An arginine flanked by acidic residues stands at the middle of this site, on a helical WXG100 family type VII secretion target from Streptomyces. The binder is an antibody Fv whose starting pose brings loops from both domains against that arginine. All structures and outcomes here come from computer models, not from measurement.

Target: MSELSDCERDLKNLRRYADEVERTLVNVKAQATEKTWRGPGGDKLRKDFEQRSKEIRASLRRAKEEMERIRKKLETEEAQKKDGD

Starting design: VH: EVQLLESGGGVVQPGGSLRLSCAASGFTDSDPYSNWVRQAPGRGLEWVSAIRGSGIEIYYADSVKGRFTISRDNSKNTLYLQMNSLRAEDTAVYYCAKQPSWESVFDSNTFNAYWGQGTLVTVSS VL: DIVMTQSPLSLPVTPGEPASISCRSSQSLLDSTGNLYLDWYLQKPGQSPQLLIYLTSNRASGVPDRFSGSGSGTDFTLKISRVEAEDVGVYYCMQNLQEPYTFGQGTRLEIK

Backbone model:
């Protein structure tokens, strides 16, 4: 109905999808066997996986923070409109 | 090492109020969820409420909506549950629990959930 | 709400023997990325719950490898390959795919 309500729904969905991505990274790491991490080149693979995981997490955090800034702005605008009525 | 300690339980009459506290040590403010879970005497576990570490996402079980309020004081690293309009069926041990952190797996091979020892709330006339 | 149903509710076991606990959800616990959002907890007598298994099959830190979890969609299993006396307690499955998060009724494991 309202712009604020749409934003809150979208923010909830973004957080859910971000959580799913983070849980997938957790599951991939947990499912990797000793063969995967300890075989030839495994140390480099582990470090590469950890670095990319940190980059993904940082990007998702930035997206969530930006959506939260938008939500707060819309909250303020609705409060001012209510007071002006 | 992370530890959770609940307090604030007690005996109260129906319609009364209590505020539960859960003091934490070793938590970071990026924790995914902090929860209240309760267990009526001789019964199973029931999820009550959750709050994300940011304090923005808050969820309640239908049985407590409108009566219970979860909150967090980041400066004290403390989780709260304000319980109003208490009923006999709210009688239970209340646990605070932190859901597993995805962040710990990225930094190590550990994946833990943390629970306090519980605090008893008894609602009786 | 997602209803979680455990069986059996009572499980007497001879020490050294295997045990198996079943958990069924009223709807799939699979998310869009292929994760199954089913956890297992153990509550030993007089203690708080402790996490055993997360995301269906991953052992939490410090959990012995005699515990294993498996499942698909709506049907999940916790197995203990050789029950020890310290395994006595109530086992709960829990879904954390969506709120309200819900637990099974519990399976009481006892030494007979």
């Amino acid at each position: 109905m309202s712009e604020l309500s749409d934003c809150e729904r979208d923010l909830k969905n973004l957080r859910r999808y971000a959580d799913e991505v983070e849980r997938t990274l957790v599951n991939v790491k947990a499912q990797a066997t000793e063969k995967t991490w300890r075989g030839p080149g495994g140390d480099k693979l582990r470090k590469d996986f950890e670095q990319r995981s940190k980059e993904i997490r940082a990007s998702l955090r930035r997206a969530k923070e930006e959506m939260e800034r938008i939500r707060k702005k819309l909250e303020t605008e609705e409060a001012q409109k209510k007071d002006g009525d | 090492e992370v530890q959770l300690l609940e307090s604030g339980g007690g005996v109260v009459q129906p319609g009364g109020s209590l505020r539960l506290s859960c003091a934490a040590s070793g938590f970071t403010d990026s924790d995914p969820y902090s929860n209240w879970v309760r267990q009526a005497p001789g019964r199973g576990l029931e999820w009550v409420s959750a709050i994300r570490g940011s304090g923005i996402e808050i969820y309640y079980a239908d049985s407590v909506k409108g009566r219970f309020t979860i909150s967090r004081d980041n400066s004290k690293n403390t989780l709260y549950l304000q319980m109003n309009s208490l009923r006999a069926e709210d009688t239970a041990v209340y646990y605070c629990a932190k859901q597993p952190s995805w962040e710990s797996v990225f930094d190590s091979n550990t994946f833990n959930a943390y629970w306090g020892q519980g605090t008893l709330v008894t609602v009786s006339s | 709400d997602i209803v979680m149903t455990q069986s059996p509710l009572s499980l007497p076991v001879t020490p050294g023997e295997p045990a198996s606990i079943s958990c069924r959800s009223s709807q799939s616990l699979l998310d869009s990325t292929g994760n199954l959002y089913l956890d297992w907890y153990l509550q030993k007598p007089g203690q708080s719950p402790q996490l055993l298994i997360y995301l269906t099959s991953n052992r939490a830190s410090g959990v012995p490898d005699r515990f294993s979890g498996s499942g698909s969609g709506t049907d999940f299993t916790l197995k203990i390959s050789r029950v020890e006396a310290e395994d006595v307690g109530v086992y709960y499955c829990m879904q954390n795919l969506q709120e309200p998060y819900t637990f099974g009724q519990g399976t009481r494991l006892e030494i007979k």

The arginine is target R23. Binder residues are labelled VH or VL and numbered sequentially along each chain. Each design is compared with its parent, the best design up to that point.

## Design 1

Under VH S30V and VH I56K, predicted binding is worse. In the parent, VH S30 in CDR-H1 grazes target R61, and VH I56 in CDR-H2 grazes target R15. The variant has no reliable pose, but a lysine beside an arginine plausibly meets repulsion.

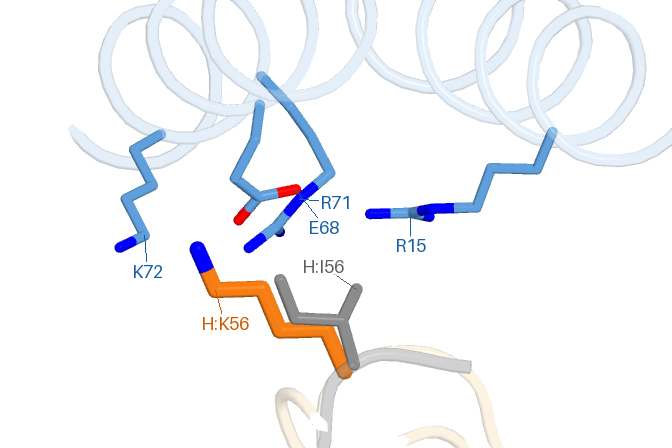
VH I56K overlaid on the parent's pose near target R15, E68, R71 and K72, with the old side chain gray, the new one orange and target residues blue. Throughout, dashed lines are the polar contacts of just the one model drawn; a bond that most other predictions lack is treated as absent in the text.

## Design 2

The complex bearing VH R52Y and VL S32R is expected to be looser than the parent's. VH R52 in CDR-H2 forms a salt bridge with target D19, though close to the like charge of R15. VL S32 in CDR-L1 hydrogen-bonds to target E20. The variant cannot be placed with confidence, and either substitution could be responsible.

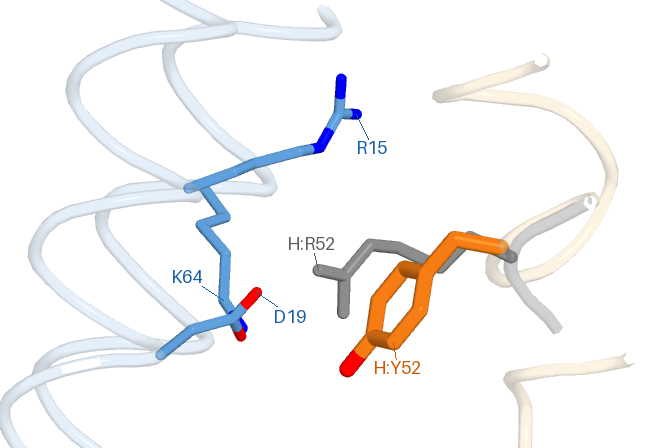
VH R52Y overlaid on the parent's pose, with target R15, D19 and K64.

## Design 3

The variant with VH R52Y and VL Y37L gains greatly in predicted affinity and becomes the parent. VH Y52 makes no steady contact, giving up both the bridge to target D19 and the repulsion from R15. In CDR-L1, leucine packs on target R23 as tyrosine did. VL D31 gains a salt bridge to R23 and VH E103 now rests on target E22, while VH Y59 leaves target K12. Charge relief and a better fit around R23 may both contribute.

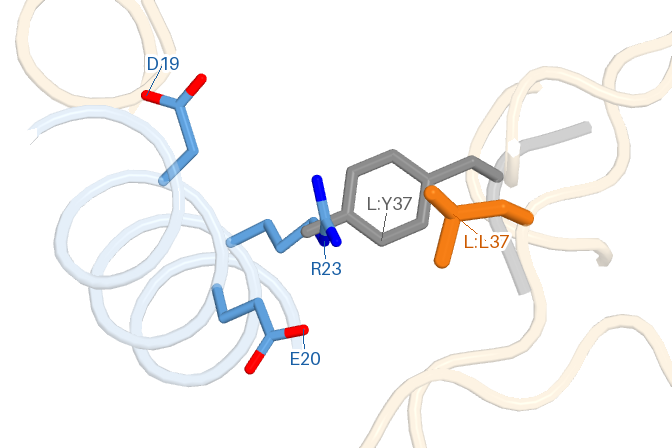
VL Y37L beside target D19, E20 and R23.

## Design 4

If VH D31L and VH E103Y are tested together, they should come out far behind the parent. VH D31 in CDR-H1 has no steady contact, whereas VH E103 in CDR-H3 pairs with target R61 despite lying near acidic E22. No dependable pose emerges. Tyrosine cannot form that salt bridge, which may explain some of the loss.

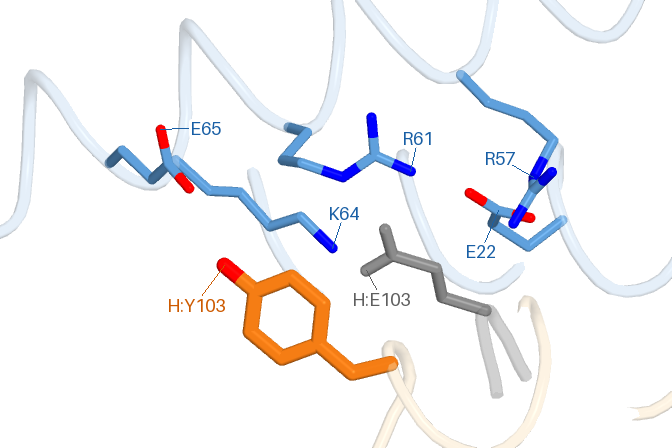
VH E103Y overlaid on the parent's pose, with target E22, R57, R61, K64 and E65.

## Design 5

With VH F106M and VL D31Y, modelled target engagement is greatly reduced. VH F106 in CDR-H3 lies among target L25, V26, K29, F49, S53 and R57, and its backbone hydrogen-bonds to K29. VL D31 in CDR-L1 bridges to target R23. The variant's pose is unresolved, but it gives up both a rigid ring in a largely nonpolar pocket and a complementary charge.

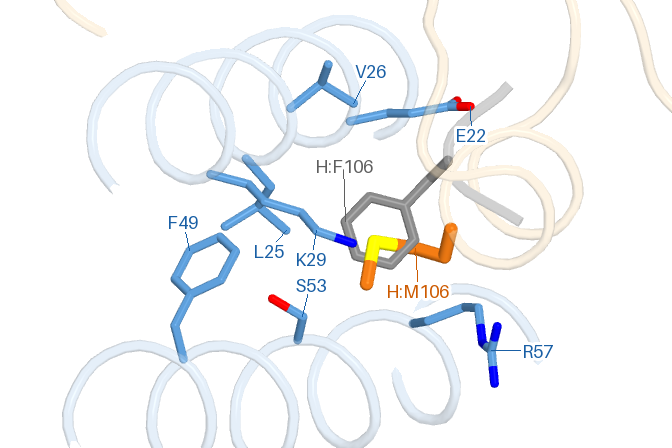
VH F106M among target E22, L25, V26, K29, F49, S53 and R57.

## Design 6

The predicted effect of VH Y59P, VL S32R and VL L55A is much weaker binding. In the parent, VH Y59 in CDR-H2 hydrogen-bonds to target R16, VL S32 bonds to target E20, and VL L55 in CDR-L2 covers target R23 and N27. No convincing pose forms. Proline may distort the backbone, and alanine offers little packing surface. VL S32R has now fared poorly in different combinations, so arginine may be too bulky there.

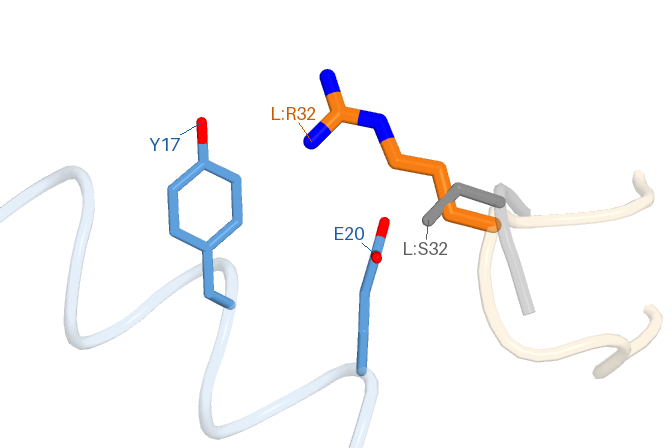
VL S32R overlaid on the parent's pose, with target Y17 and E20.

## Design 7

Under VH S104E, VH D107E and VL N58L, predicted binding is better, and all are carried forward. In CDR-H3, position 104 still has no steady contact, while the longer VH E107 keeps the salt bridge to target R57 and also packs against it. In CDR-L2, VL L58 trades a hydrogen bond to target N27 for nonpolar contact with A30. VH I56 and VH E57 gain packing on target R71 and R15 respectively, though VH E103 leaves target E22. The added packing may account for the gain.

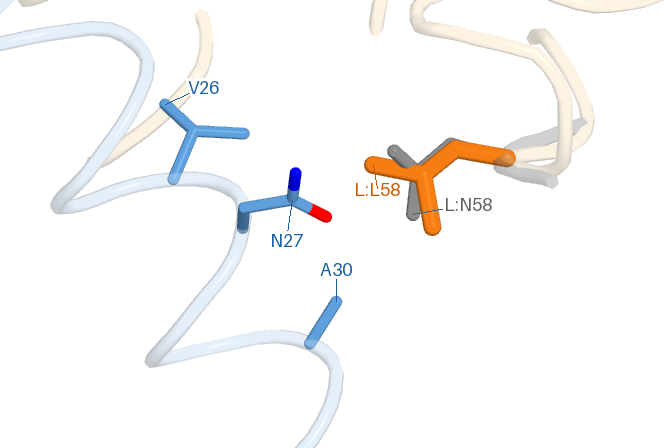
VL N58L beside target V26, N27 and A30.

## Design 8

The complex bearing VH Y52W and VL L55M is expected to be about as tight as the parent's, and the parent is retained. Tryptophan lies on target R15, as tyrosine now does in the parent. Methionine keeps the contact with target R23 and reaches V26. Both seem to do much the same job as the residues they replace.

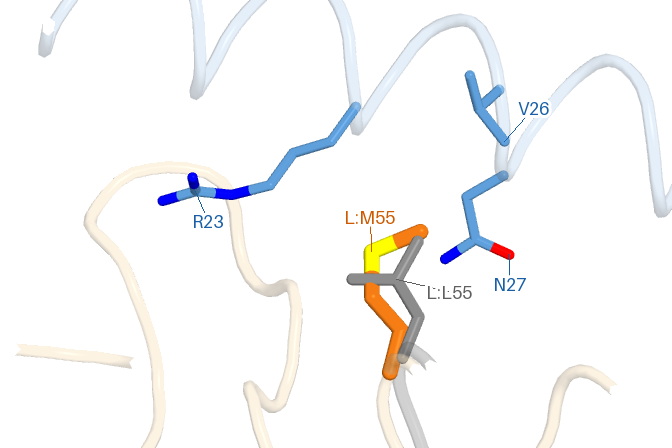
VL L55M beside target R23, V26 and N27.

## Design 9

The variant with VH W102F, VH F106Y and VL D31Y loses much of its predicted affinity. In the parent's CDR-H3, VH W102 spans target D19, E22 and R23, and VH F106 fills the pocket by target L25. VL D31 pairs with R23. Without a trustworthy pose the substitutions cannot be separated, though the smaller ring at VH 102 and the lost charge could both loosen the hold on R23.

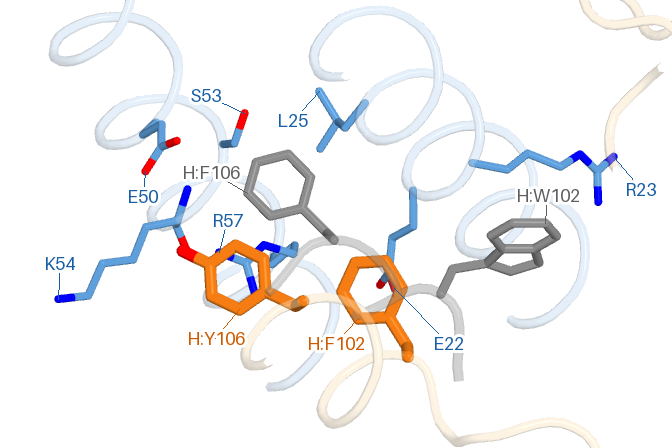
VH F106Y and W102F overlaid on the parent's pose, with target E22, R23, L25, E50, S53, K54 and R57.

## Design 10

If VH S54L, VH F106L and VL Y54W are tested, they should come out level with the parent, which stays. VH 54 in CDR-H2 goes from grazing target E68 and R71 to packing on L11. VH L106 keeps target L25, V26 and R57 but loses F49 and S53. Framework position VL 54 only brushes target V26 with either ring. New hydrogen bonds to target K12 and D19 may offset losses elsewhere, including the bridge to R61.

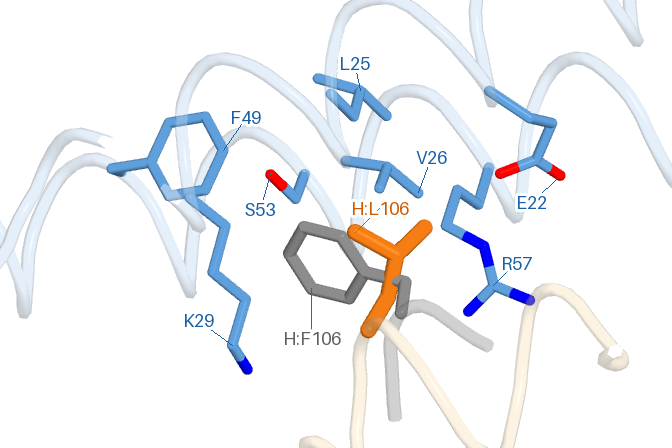
VH F106L among target E22, L25, V26, K29, F49, S53 and R57.

## Design 11

With VH S54I, VL Y54R and VL L55T, modelled engagement falls sharply. Neither VH I54 nor VL R54 holds a steady contact, and the short VL T55 only skims target R23, on which leucine packs. VH F111 gains target V26, but packing on target E8 and A30 disappears. Thinner nonpolar cover around R23 is one possible cause.

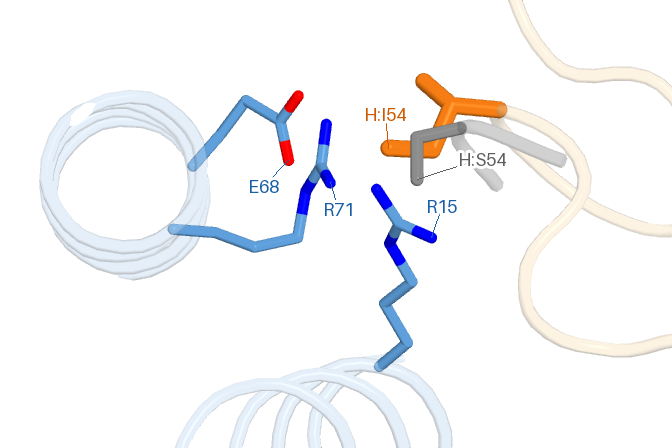
VH S54I near target R15, E68 and R71.

## Design 12

The expected effect of VH Y59N and VL L55I is weaker binding. The shorter asparagine loses the hydrogen bond to target R16, although VH E57 now pairs with that arginine. Isoleucine merely grazes target R23 and N27, suggesting that branching near the backbone fits VL 55 poorly. Contacts with target E8, D19 and R71 also go.

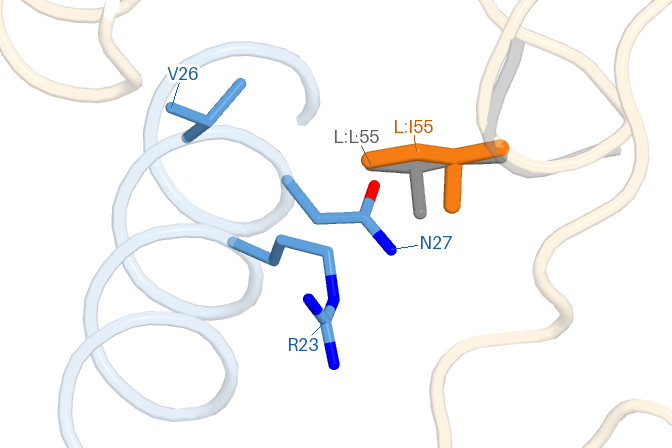
VL L55I beside target R23, V26 and N27.

## Design 13

Under VH Y52I, VL T33N and VL L37I, predicted binding is essentially unaffected, and the parent stands. The isoleucines preserve packing, VH 52 on target R15 and VL 37 on target R23. In CDR-L1, asparagine keeps threonine's hydrogen bond to target T24 and adds one to the E20 backbone, with no evident net benefit.

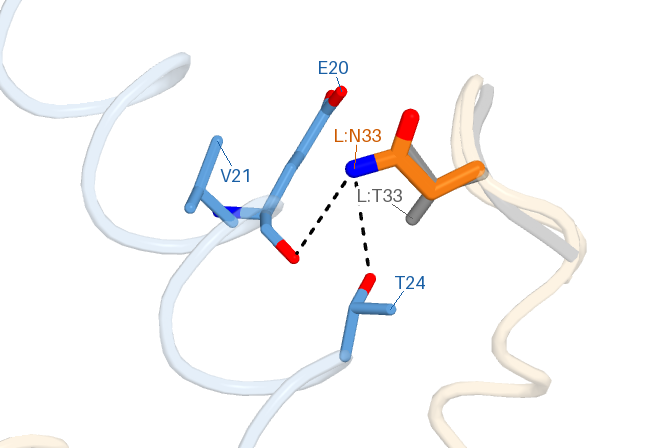
VL T33N beside target E20, V21 and T24.

## Design 14

The complex bearing VH E107R and VL D31G is predicted to be looser than the parent's. VH R107 abandons the salt bridge to target R57 and just brushes K29. Glycine forfeits the bridge to target R23. New CDR-L1 hydrogen bonds to the target E20 backbone apparently cannot make up for the missing acids.

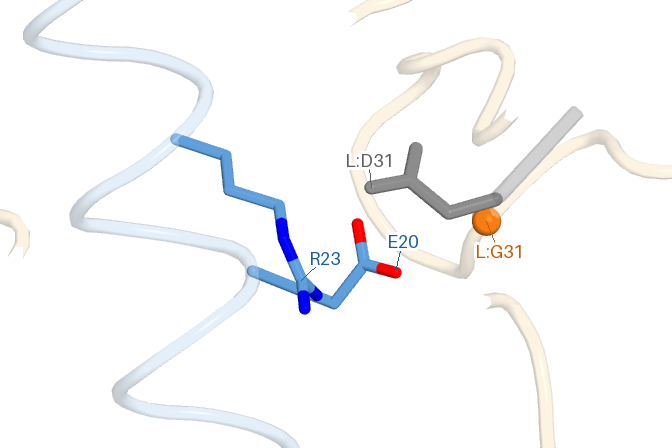
VL D31G beside target E20 and R23.

## Design 15

The variant with VH E57D, VH F106I and VL D31Y loses heavily in predicted affinity. VH D57 in CDR-H2 keeps the bridge to target R15. VH I106 touches target E22 but loses F49 and S53. VL Y31 lies on target R16 and E20 instead of pairing with R23, and the bridge to target R61 also breaks. Every design with VL D31Y fares much worse, making it a suspect, though it is never tested alone.

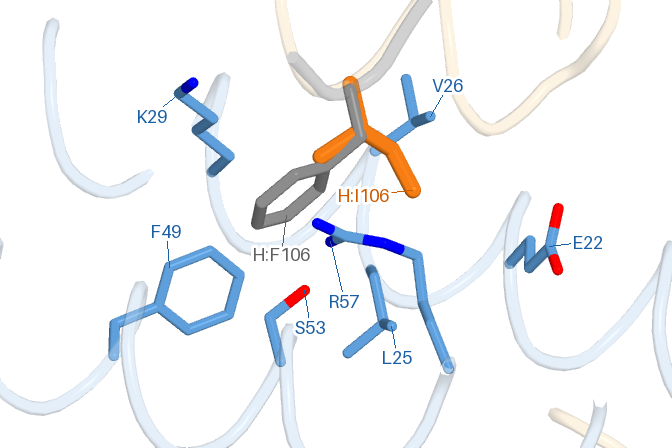
VH F106I among target E22, L25, V26, K29, F49, S53 and R57.

## Design 16

If VH Y33L and VH F106Y are tested, they should come out ahead of the parent, and both are kept. Leucine in CDR-H1 drops a hydrogen bond to target D19. VH Y106 retains phenylalanine's pocket contacts and adds hydrogen bonds to target E50 and S53, a plausible source of the gain. VH Y52 also bonds to target R15, while VH E57 and E107 lose some packing. The result suggests that design 9 suffered from its other substitutions.

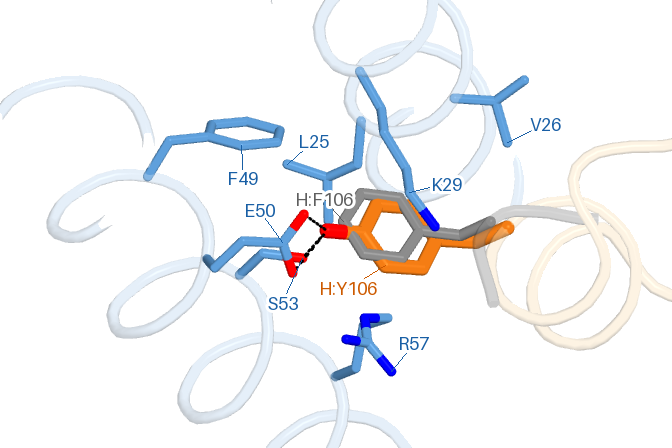
VH F106Y among target L25, V26, K29, F49, E50, S53 and R57.

## What the target wants

Design 16 is the best overall, carrying VH Y33L, R52Y, S104E, F106Y and D107E with VL Y37L and N58L. It is predicted to bind far better than the start, with moderate confidence in the modelled interface.

Final design: VH: EVQLLESGGGVVQPGGSLRLSCAASGFTDSDPLSNWVRQAPGRGLEWVSAIYGSGIEIYYADSVKGRFTISRDNSKNTLYLQMNSLRAEDTAVYYCAKQPSWEEVYESNTFNAYWGQGTLVTVSS VL: DIVMTQSPLSLPVTPGEPASISCRSSQSLLDSTGNLLLDWYLQKPGQSPQLLIYLTSLRASGVPDRFSGSGSGTDFTLKISRVEAEDVGVYYCMQNLQEPYTFGQGTRLEIK

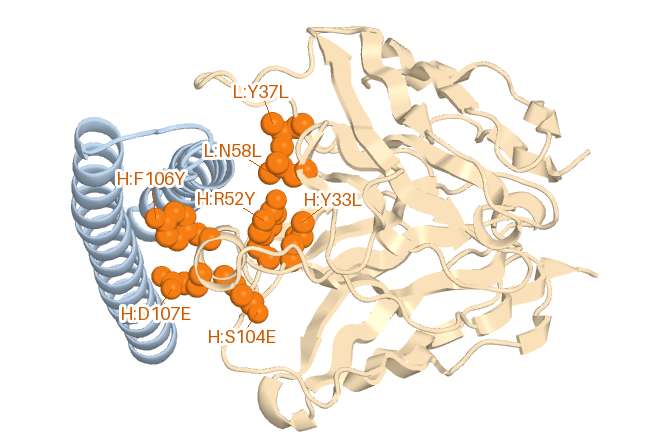
The final complex, with the target pale blue, the binder pale orange and side chains that differ from the start as orange spheres.

The predictions favor enclosing target R23 with an acid at VL 31, tryptophan at VH 102, an aliphatic residue at VL 37 and leucine or methionine at VL 55. In the pocket by target L25 and F49, they favor tyrosine at VH 106, combining a ring with a hydroxyl. Acids at VH 57, 103 and 107 meet target R15, R61 and R57, and a bulky neutral residue at VH 52 covers R15. Small polar residues at VL 32, 33 and 35 supply hydrogen bonds along target E20, T24 and N27, while tyrosine at VH 59 reaches target R16.

Since the substitutions come in groups, individual credit remains an inference. On that footing, the predictions argue against removing the acids that face arginines, adding positive charge at VH 56, VH 107 or VL 32, and shortening or β-branching VL 55.